# Fitting a nanobody around a surface methionine

A methionine on a beta strand, with valines nearby, offered a greasy foothold on an unannotated protein from an Actinomycetes bacterium. Another part of the same site was more polar, with a histidine leading into a short loop. A nanobody spanning both regions was modified one replacement at a time. The structures and binding effects described here all came from computation, and none is an experimental result.

Target sequence: MITMITKSGATNQIPCVGGVVVHEGKLLIVRRANEPGAGRWSIPGGRVEPGETHSQACVREVYEETGVEVMAGRILGSVERPSPSGGTYSIDDFSCVLVGPAQLTAGDDADEARWVTLSELESLPTVDGLLTELKSWYVFDSMV

Starting nanobody: EVQLVESGGGLVQAGGSLRLSCVASGITVEDAALAWYRQPPGNERDWVATIVDDIIKYADSVKGRFTVSRDNAKNTLYLQMNSLEPEDTATYYCWDDFHQIWGQGTLVTVSS

The predicted pose of the binder on its target:
Amino acid sequence: MITMITKSGATNQIPCVGGVVVHEGKLLIVRRANEPGAGRWSIPGGRVEPGETHSQACVREVYEETGVEVMAGRILGSVERPSPSGGTYSIDDFSCVLVGPAQLTAGDDADEARWVTLSELESLPTVDGLLTELKSWYVFDSMV
Amino acid sequence: EVQLVESGGGLVQAGGSLRLSCVASGITVEDAALAWYRQPPGNERDWVATIVDDIIKYADSVKGRFTVSRDNAKNTLYLQMNSLEPEDTATYYCWDDFHQIWGQGTLVTVSS
């Protein structure tokens, strides 16, 4: 029996956040630049930095990756992903509300950020588990 | 069924004030993520303000002049508009972010 150690160990947890932003039936997504999942689409997100709350990290990451400003609402759920360095990303995913223009600064229809309908999302190469997680949080109900 | 019904629009002189109402049904405004948007004639819909919980954010163009509030007993969201300018002329819409629902809009015309 192998010891279950790294998944729950505090020293191996890397706090991360993700932002679920839906506006006028479209979901905000970004294309991953780095492994794991390079070239696949996901919700915007990243690591929590020293001195910020998880909500603040979420707002910052959405802005950095897409150029849009949001308010972070409630946590929809948390997921764990293995990190390339051997630890575990512990990801809190927030429901976010757009507060400002919807124009994507970095993504002027470029590869890195898009607003997508549900059918567009389903046709894209997304990171493993993304569609299942969004469905479990009823995000698709907002993407009519 | 979620419905949002705006009212209170009209003609007002520059420098004047107006209060818009958005009466909600099918949701509780206290628990909702709600916003005001406006669409100037011949232009795209612009974000005005959003309230989530008790945190309110405003577009720069309206800060200090517009105030969002709620009356939970009447299930109503308000937009108090002061120091109105001709550039504030627009159809104003209430928006429920969770359900992705617009109201019908109420027209505000600010004359010089």

Residues are numbered sequentially along each chain, so the nanobody's numbers do not follow an antibody scheme. In the starting model, its CDR2 loop gathered around the target's Met71, while CDR3 met the target's Val97, Ser142 and the stretch from Val22 to Gly25. Each variant was compared with the baseline, meaning the best design up to that point.

## The strands carrying the target's Met71 and Val97

I55P, in CDR2, was predicted to be deleterious. The nanobody's Ile55 had rested against the target's Met71, whereas proline only grazed it. Proline also restricts the backbone and removes its amide hydrogen, so the cost may have come from loop geometry as well as side-chain contact. The starting design remained the baseline.

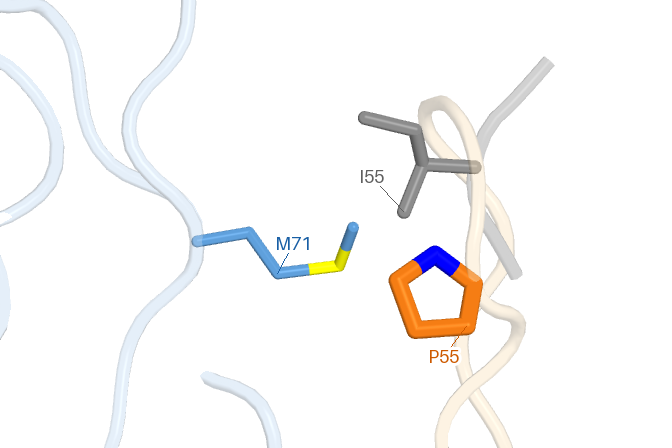
I55P beside the target's Met71, with the old side chain in gray, the new one in orange and the target in blue. In every panel, a dashed line is a polar contact in that particular model; a bond that most other predictions lack is treated as absent in the text.

D97S, in CDR3, was computed to be unfavorable and was dropped. Both aspartate and serine lay against the target's Val97, so the contacts offered no clear explanation. The shorter serine may have filled the space less well.

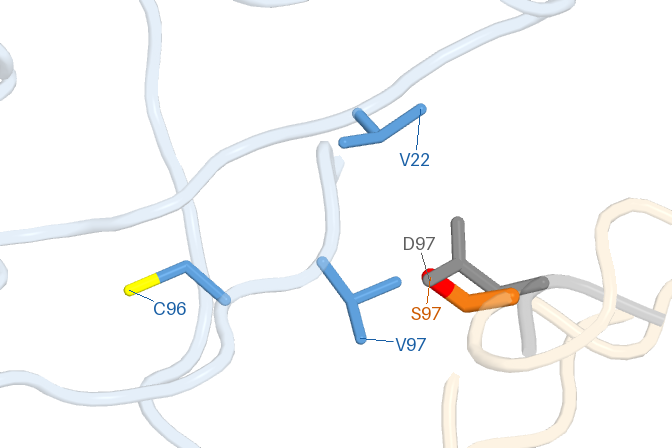
D97S with the target's Val22, Cys96 and Val97.

D97N was predicted to boost binding, and it entered the baseline. Asparagine kept aspartate's contact with the target's Val97. The two side chains have nearly the same shape, but asparagine carries a neutral amide in place of a charged carboxylate. A plausible reading is that the amide was easier to shield from water beside a hydrophobic valine.

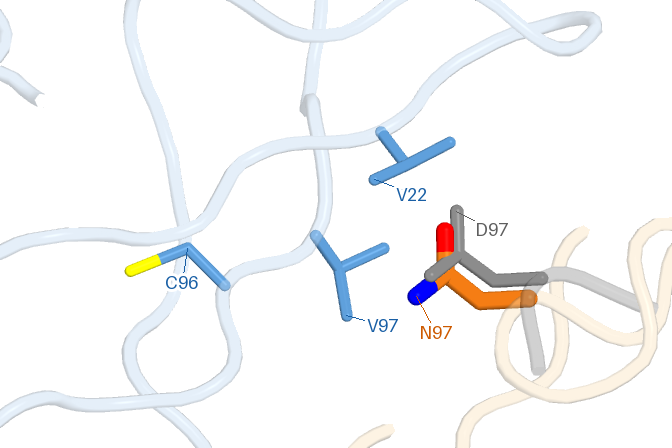
D97N near Val22, Cys96 and Val97 of the target.

In CDR1, A33G was predicted to diminish binding. Alanine had made only glancing contact with the target's Val97, and glycine had no lasting contact with the target. The nanobody's Asn97 gained a hydrogen bond to the backbone of the target's Cys96, but the missing methyl group or a looser backbone may have outweighed it. Ala33 stayed.

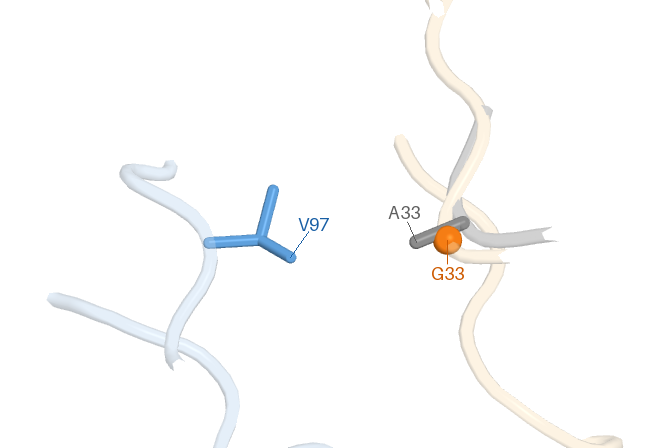
A33G and the target's Val97.

Back in CDR2, I55S was computed to be favorable and was carried forward alongside D97N. Serine only brushed the target's Met71, where isoleucine had sat closely against it, so the contacts did not explain the gain. A small polar residue may have suited this partly exposed position. Since proline had loosened the same contact, its penalty now looked more likely to reflect its backbone constraints.

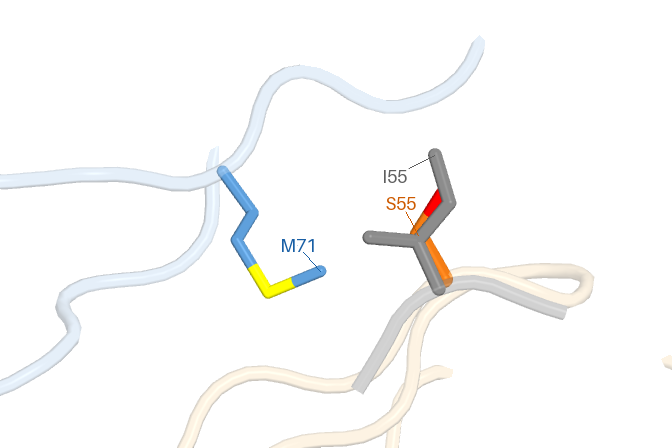
I55S next to the target's Met71.

Nearby, V52T was predicted to be strongly deleterious. In this baseline the nanobody's Val52 touched both Met71 and Val97 of the target, and threonine kept only Met71. Threonine is close to valine in shape but trades a methyl for a hydroxyl, which was probably a poor match for these nonpolar neighbors. Valine was retained.

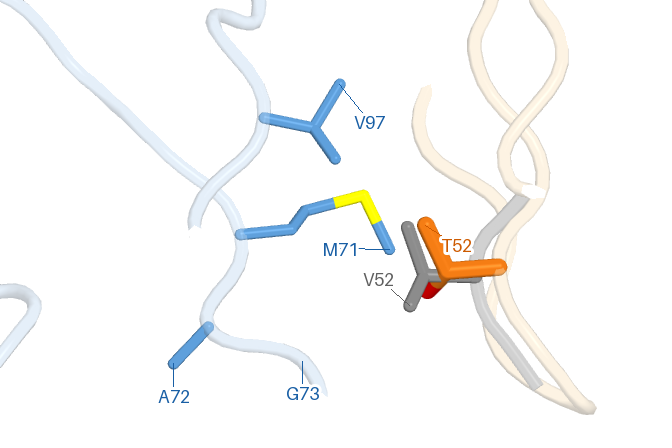
V52T with the target's Met71, Ala72, Gly73 and Val97.

## Polar and nonpolar side chains around the hydrophobic patch

N97S was predicted to diminish binding sharply, leaving the baseline unchanged. Serine still reached the target's Val97, as asparagine had. The result agreed with the earlier serine variant and suggested that being neutral was insufficient here: the size of asparagine, or its amide, probably mattered too.

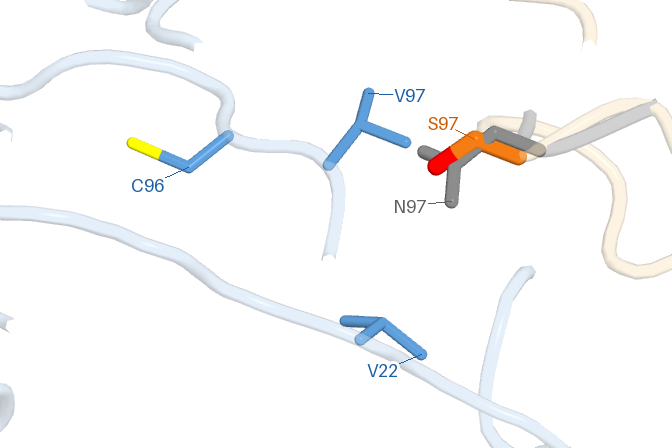
N97S beside the target's Val22, Cys96 and Val97.

N97Q, which lengthened the side chain by a methylene, was computed to be highly unfavorable and was discarded. Asparagine had settled against the target's Val97, but the glutamine variant could not be placed reliably, so its contacts were unknown. The longer amide may have been too large for the space.

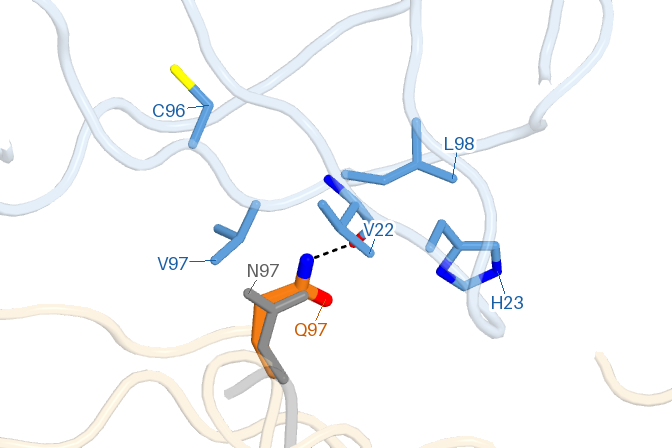
N97Q with the target's Val22, His23, Cys96, Val97 and Leu98.

N97D, a return to the starting residue, was predicted to be deleterious. Contact with the target's Val97 survived, again pointing to charge as the likely difference. The preference for asparagine over aspartate therefore held with either isoleucine or serine at nanobody position 55, and Asn97 remained.

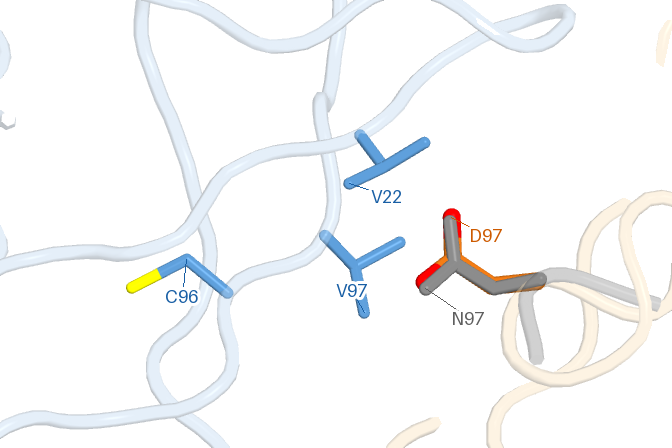
N97D near the target's Val22, Cys96 and Val97.

In CDR2, K57R was predicted to be neutral. Lysine formed a salt bridge with the target's Glu69 and lay along Met71. Arginine did both and also reached the target's Val99, with no clear benefit. Each offers a flexible chain ending in a positive charge, which may explain why they were interchangeable. The baseline kept lysine.

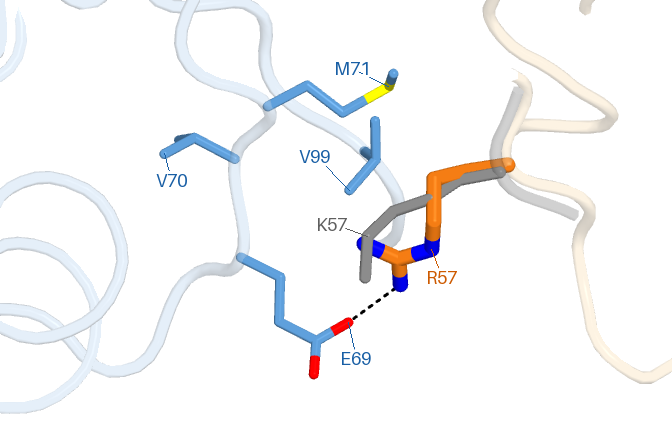
K57R among the target's Glu69, Val70, Met71 and Val99.

For N97I, the computed effect was strongly unfavorable, and the replacement was not kept. Asparagine's contact with the target's Val97 gave way to an uncertain placement from which no contacts could be read. Isoleucine might seem a natural partner for valine, but its branching close to the backbone, or its lack of a polar group, may not have suited this part of CDR3.

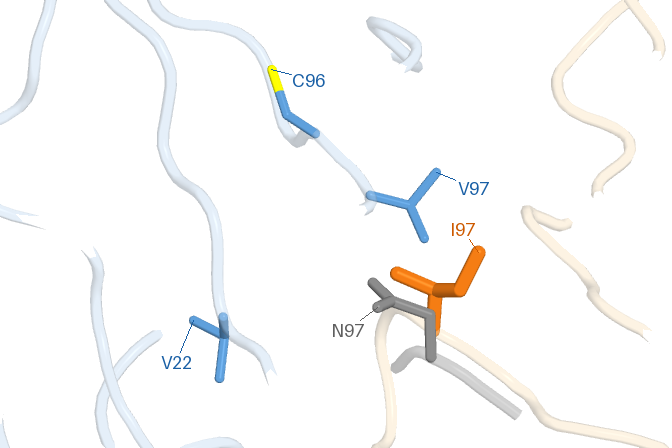
N97I alongside Val22, Cys96 and Val97 of the target.

I56M, in CDR2, was predicted to leave binding about the same and was not adopted. Isoleucine and methionine both merely skimmed the target's Met71, consistent with a peripheral position. Elsewhere, the nanobody's Val52 lost its contact with the target's Val97 at no evident cost.

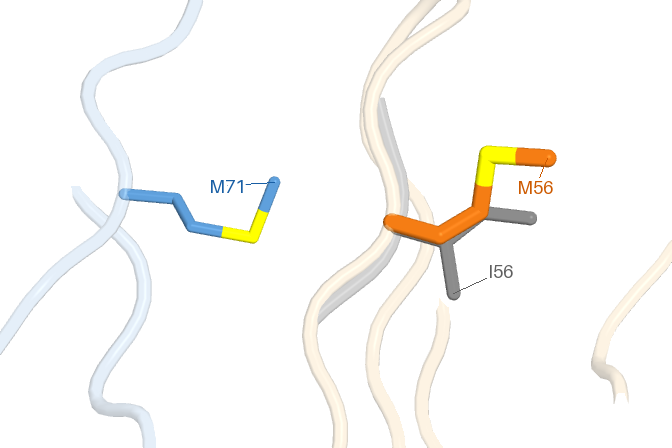
I56M and the target's Met71.

## The loop beyond the target's His23

Q100T, in CDR3, was predicted to be severely deleterious. The nanobody's Gln100 had hydrogen-bonded to the backbone of the target's Val22, Glu24 and Gly25 while nestling against Val22, His23 and Ser142. Threonine replaced this network with a hydrogen bond to the backbone of Ser142. A new contact between the nanobody's Lys57 and the target's Val99 did not compensate.

Glutamine can both donate and accept hydrogen bonds at the end of a flexible arm, which suits the exposed backbone of a loop. Threonine is also polar, but it probably lacked the reach. Gln100 stayed in the baseline.

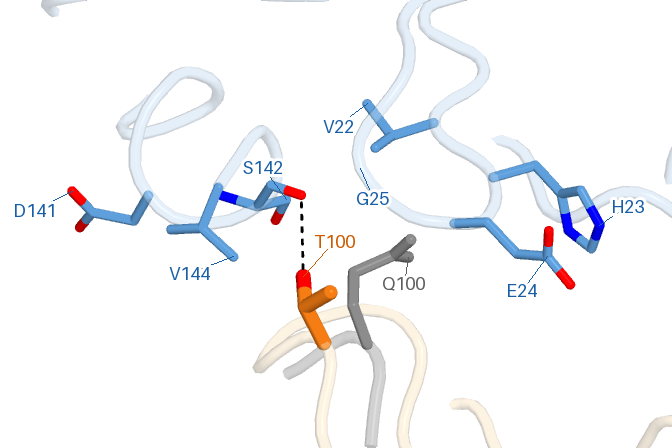
Q100T with the target's Val22 through Gly25, Asp141, Ser142 and Val144.

## The CDR2 face over the target's Met71

V52L was predicted to be beneficial and joined I55S and D97N in the baseline. Valine had touched the target's Met71 and Val97, while leucine touched Met71 alone. Across the interface, the nanobody's Trp95 gained contact with the target's Glu24.

Leucine may have fitted the methionine better or subtly shifted how the nanobody sat. Threonine had also lost the Val97 contact, with the opposite outcome, so hydrophobic character seemed to matter more at position 52 than that particular contact.

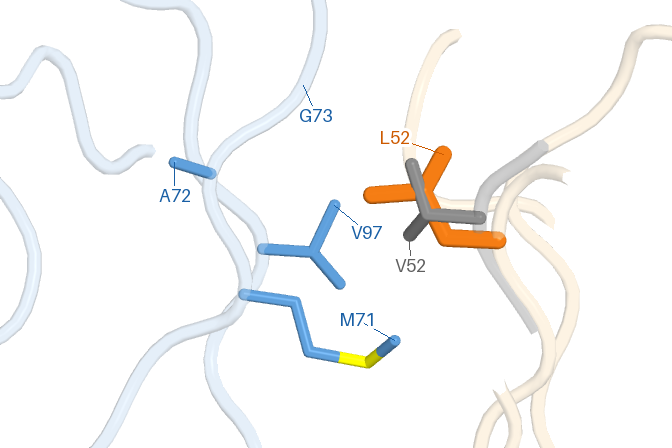
V52L beside the target's Met71, Ala72, Gly73 and Val97.

S55Y was computed to be unfavorable, so serine remained. Despite its large ring, tyrosine made no more than the marginal contact with the target's Met71 that serine had. The extra bulk apparently found nothing useful to rest on, although the nanobody's Lys57 did pick up contact with the target's Val99.

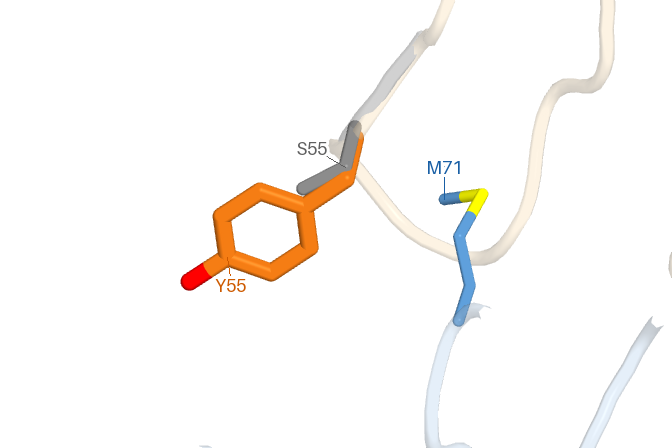
S55Y near the target's Met71.

K57F was predicted to diminish binding greatly and was set aside. In this baseline lysine lay against the target's Met71 but no longer showed the salt bridge to Glu69, so a broken bridge could not simply be blamed. Phenylalanine touched both Met71 and Val99. Around it, the nanobody's Ala33 gained contact with the target's Val97 and its Ser55 with Met71, while its Thr50 lost contact with Met71.

The rigid ring may have disturbed the fit around the methionine, and losing a positive charge near the target's Glu69 may also have hurt. Either reading fitted the tolerance for arginine.

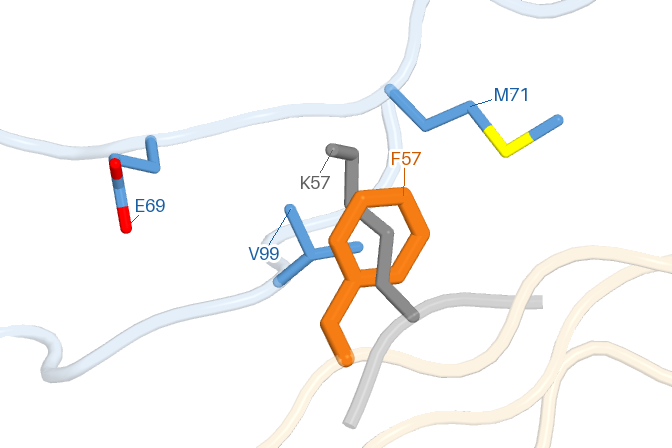
K57F with the target's Glu69, Met71 and Val99.

## The rim near the target's Ser95 and Ser142

F98V, in CDR3, was predicted to be neutral. Phenylalanine had formed a backbone hydrogen bond to the target's Ser142 in the starting design, but by this baseline it only grazed Ser95 and Ser142. With valine, that bond reappeared. The similar outcomes suggested that the aromatic ring contributed little that could not be replaced, and Phe98 was left in place.

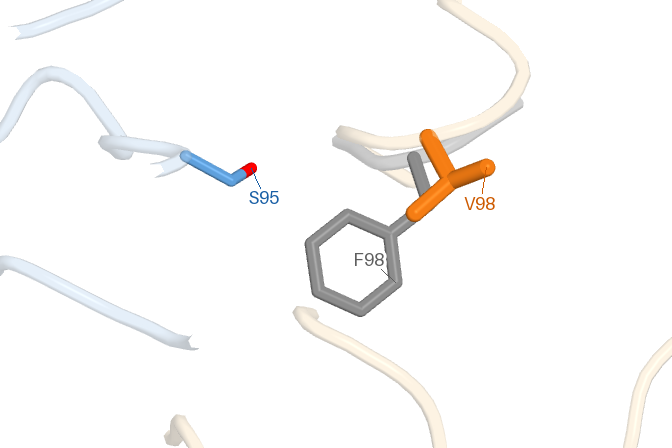
F98V beside the target's Ser95.

## The whole interface

The best design overall was V52L+I55S+D97N. It was predicted to bind far better than the starting nanobody, and its interface was modeled with confidence.

Final nanobody: EVQLVESGGGLVQAGGSLRLSCVASGITVEDAALAWYRQPPGNERDWVATILDDSIKYADSVKGRFTVSRDNAKNTLYLQMNSLEPEDTATYYCWDNFHQIWGQGTLVTVSS

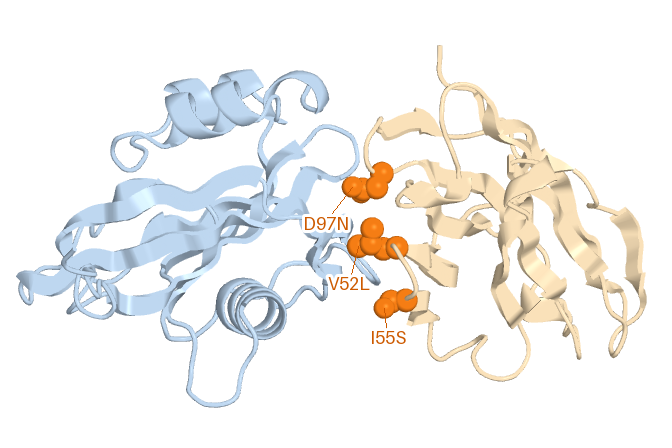
The whole final complex, with the target in pale blue, the nanobody in pale orange and the side chains that differ from the start as orange spheres.

The predictions favored a binder that covered the target's hydrophobic patch while hydrogen-bonding to its polar loop. The nanobody's Thr50, Leu52 and Lys57 surrounded the target's Met71, and its Trp47 covered Val99 and Gly100. On the polar side, the nanobody's Tyr37, Trp95 and Trp102 lay against the target's His23 and Glu24. Thr50 and these aromatic residues were never varied, so their importance was suggested only by their contacts.

In CDR3, the models favored neutral amides of particular lengths: asparagine at position 97 beside the target's Val97, and glutamine at position 100 to reach the loop backbone. In CDR2, they favored hydrophobic leucine at 52, small polar serine at 55, and a long, positively charged lysine or arginine at 57. Positions 56 and 98 each tolerated the one alternative tried.

The predictions argued against threonine at nanobody positions 52 and 100, proline or tyrosine at 55, phenylalanine at 57 and glycine at 33. At position 97, shorter, longer, charged and hydrophobic alternatives all fell behind asparagine. Across this site, predicted binding seemed to depend more on matching side-chain length and polarity to each position than on adding contacts.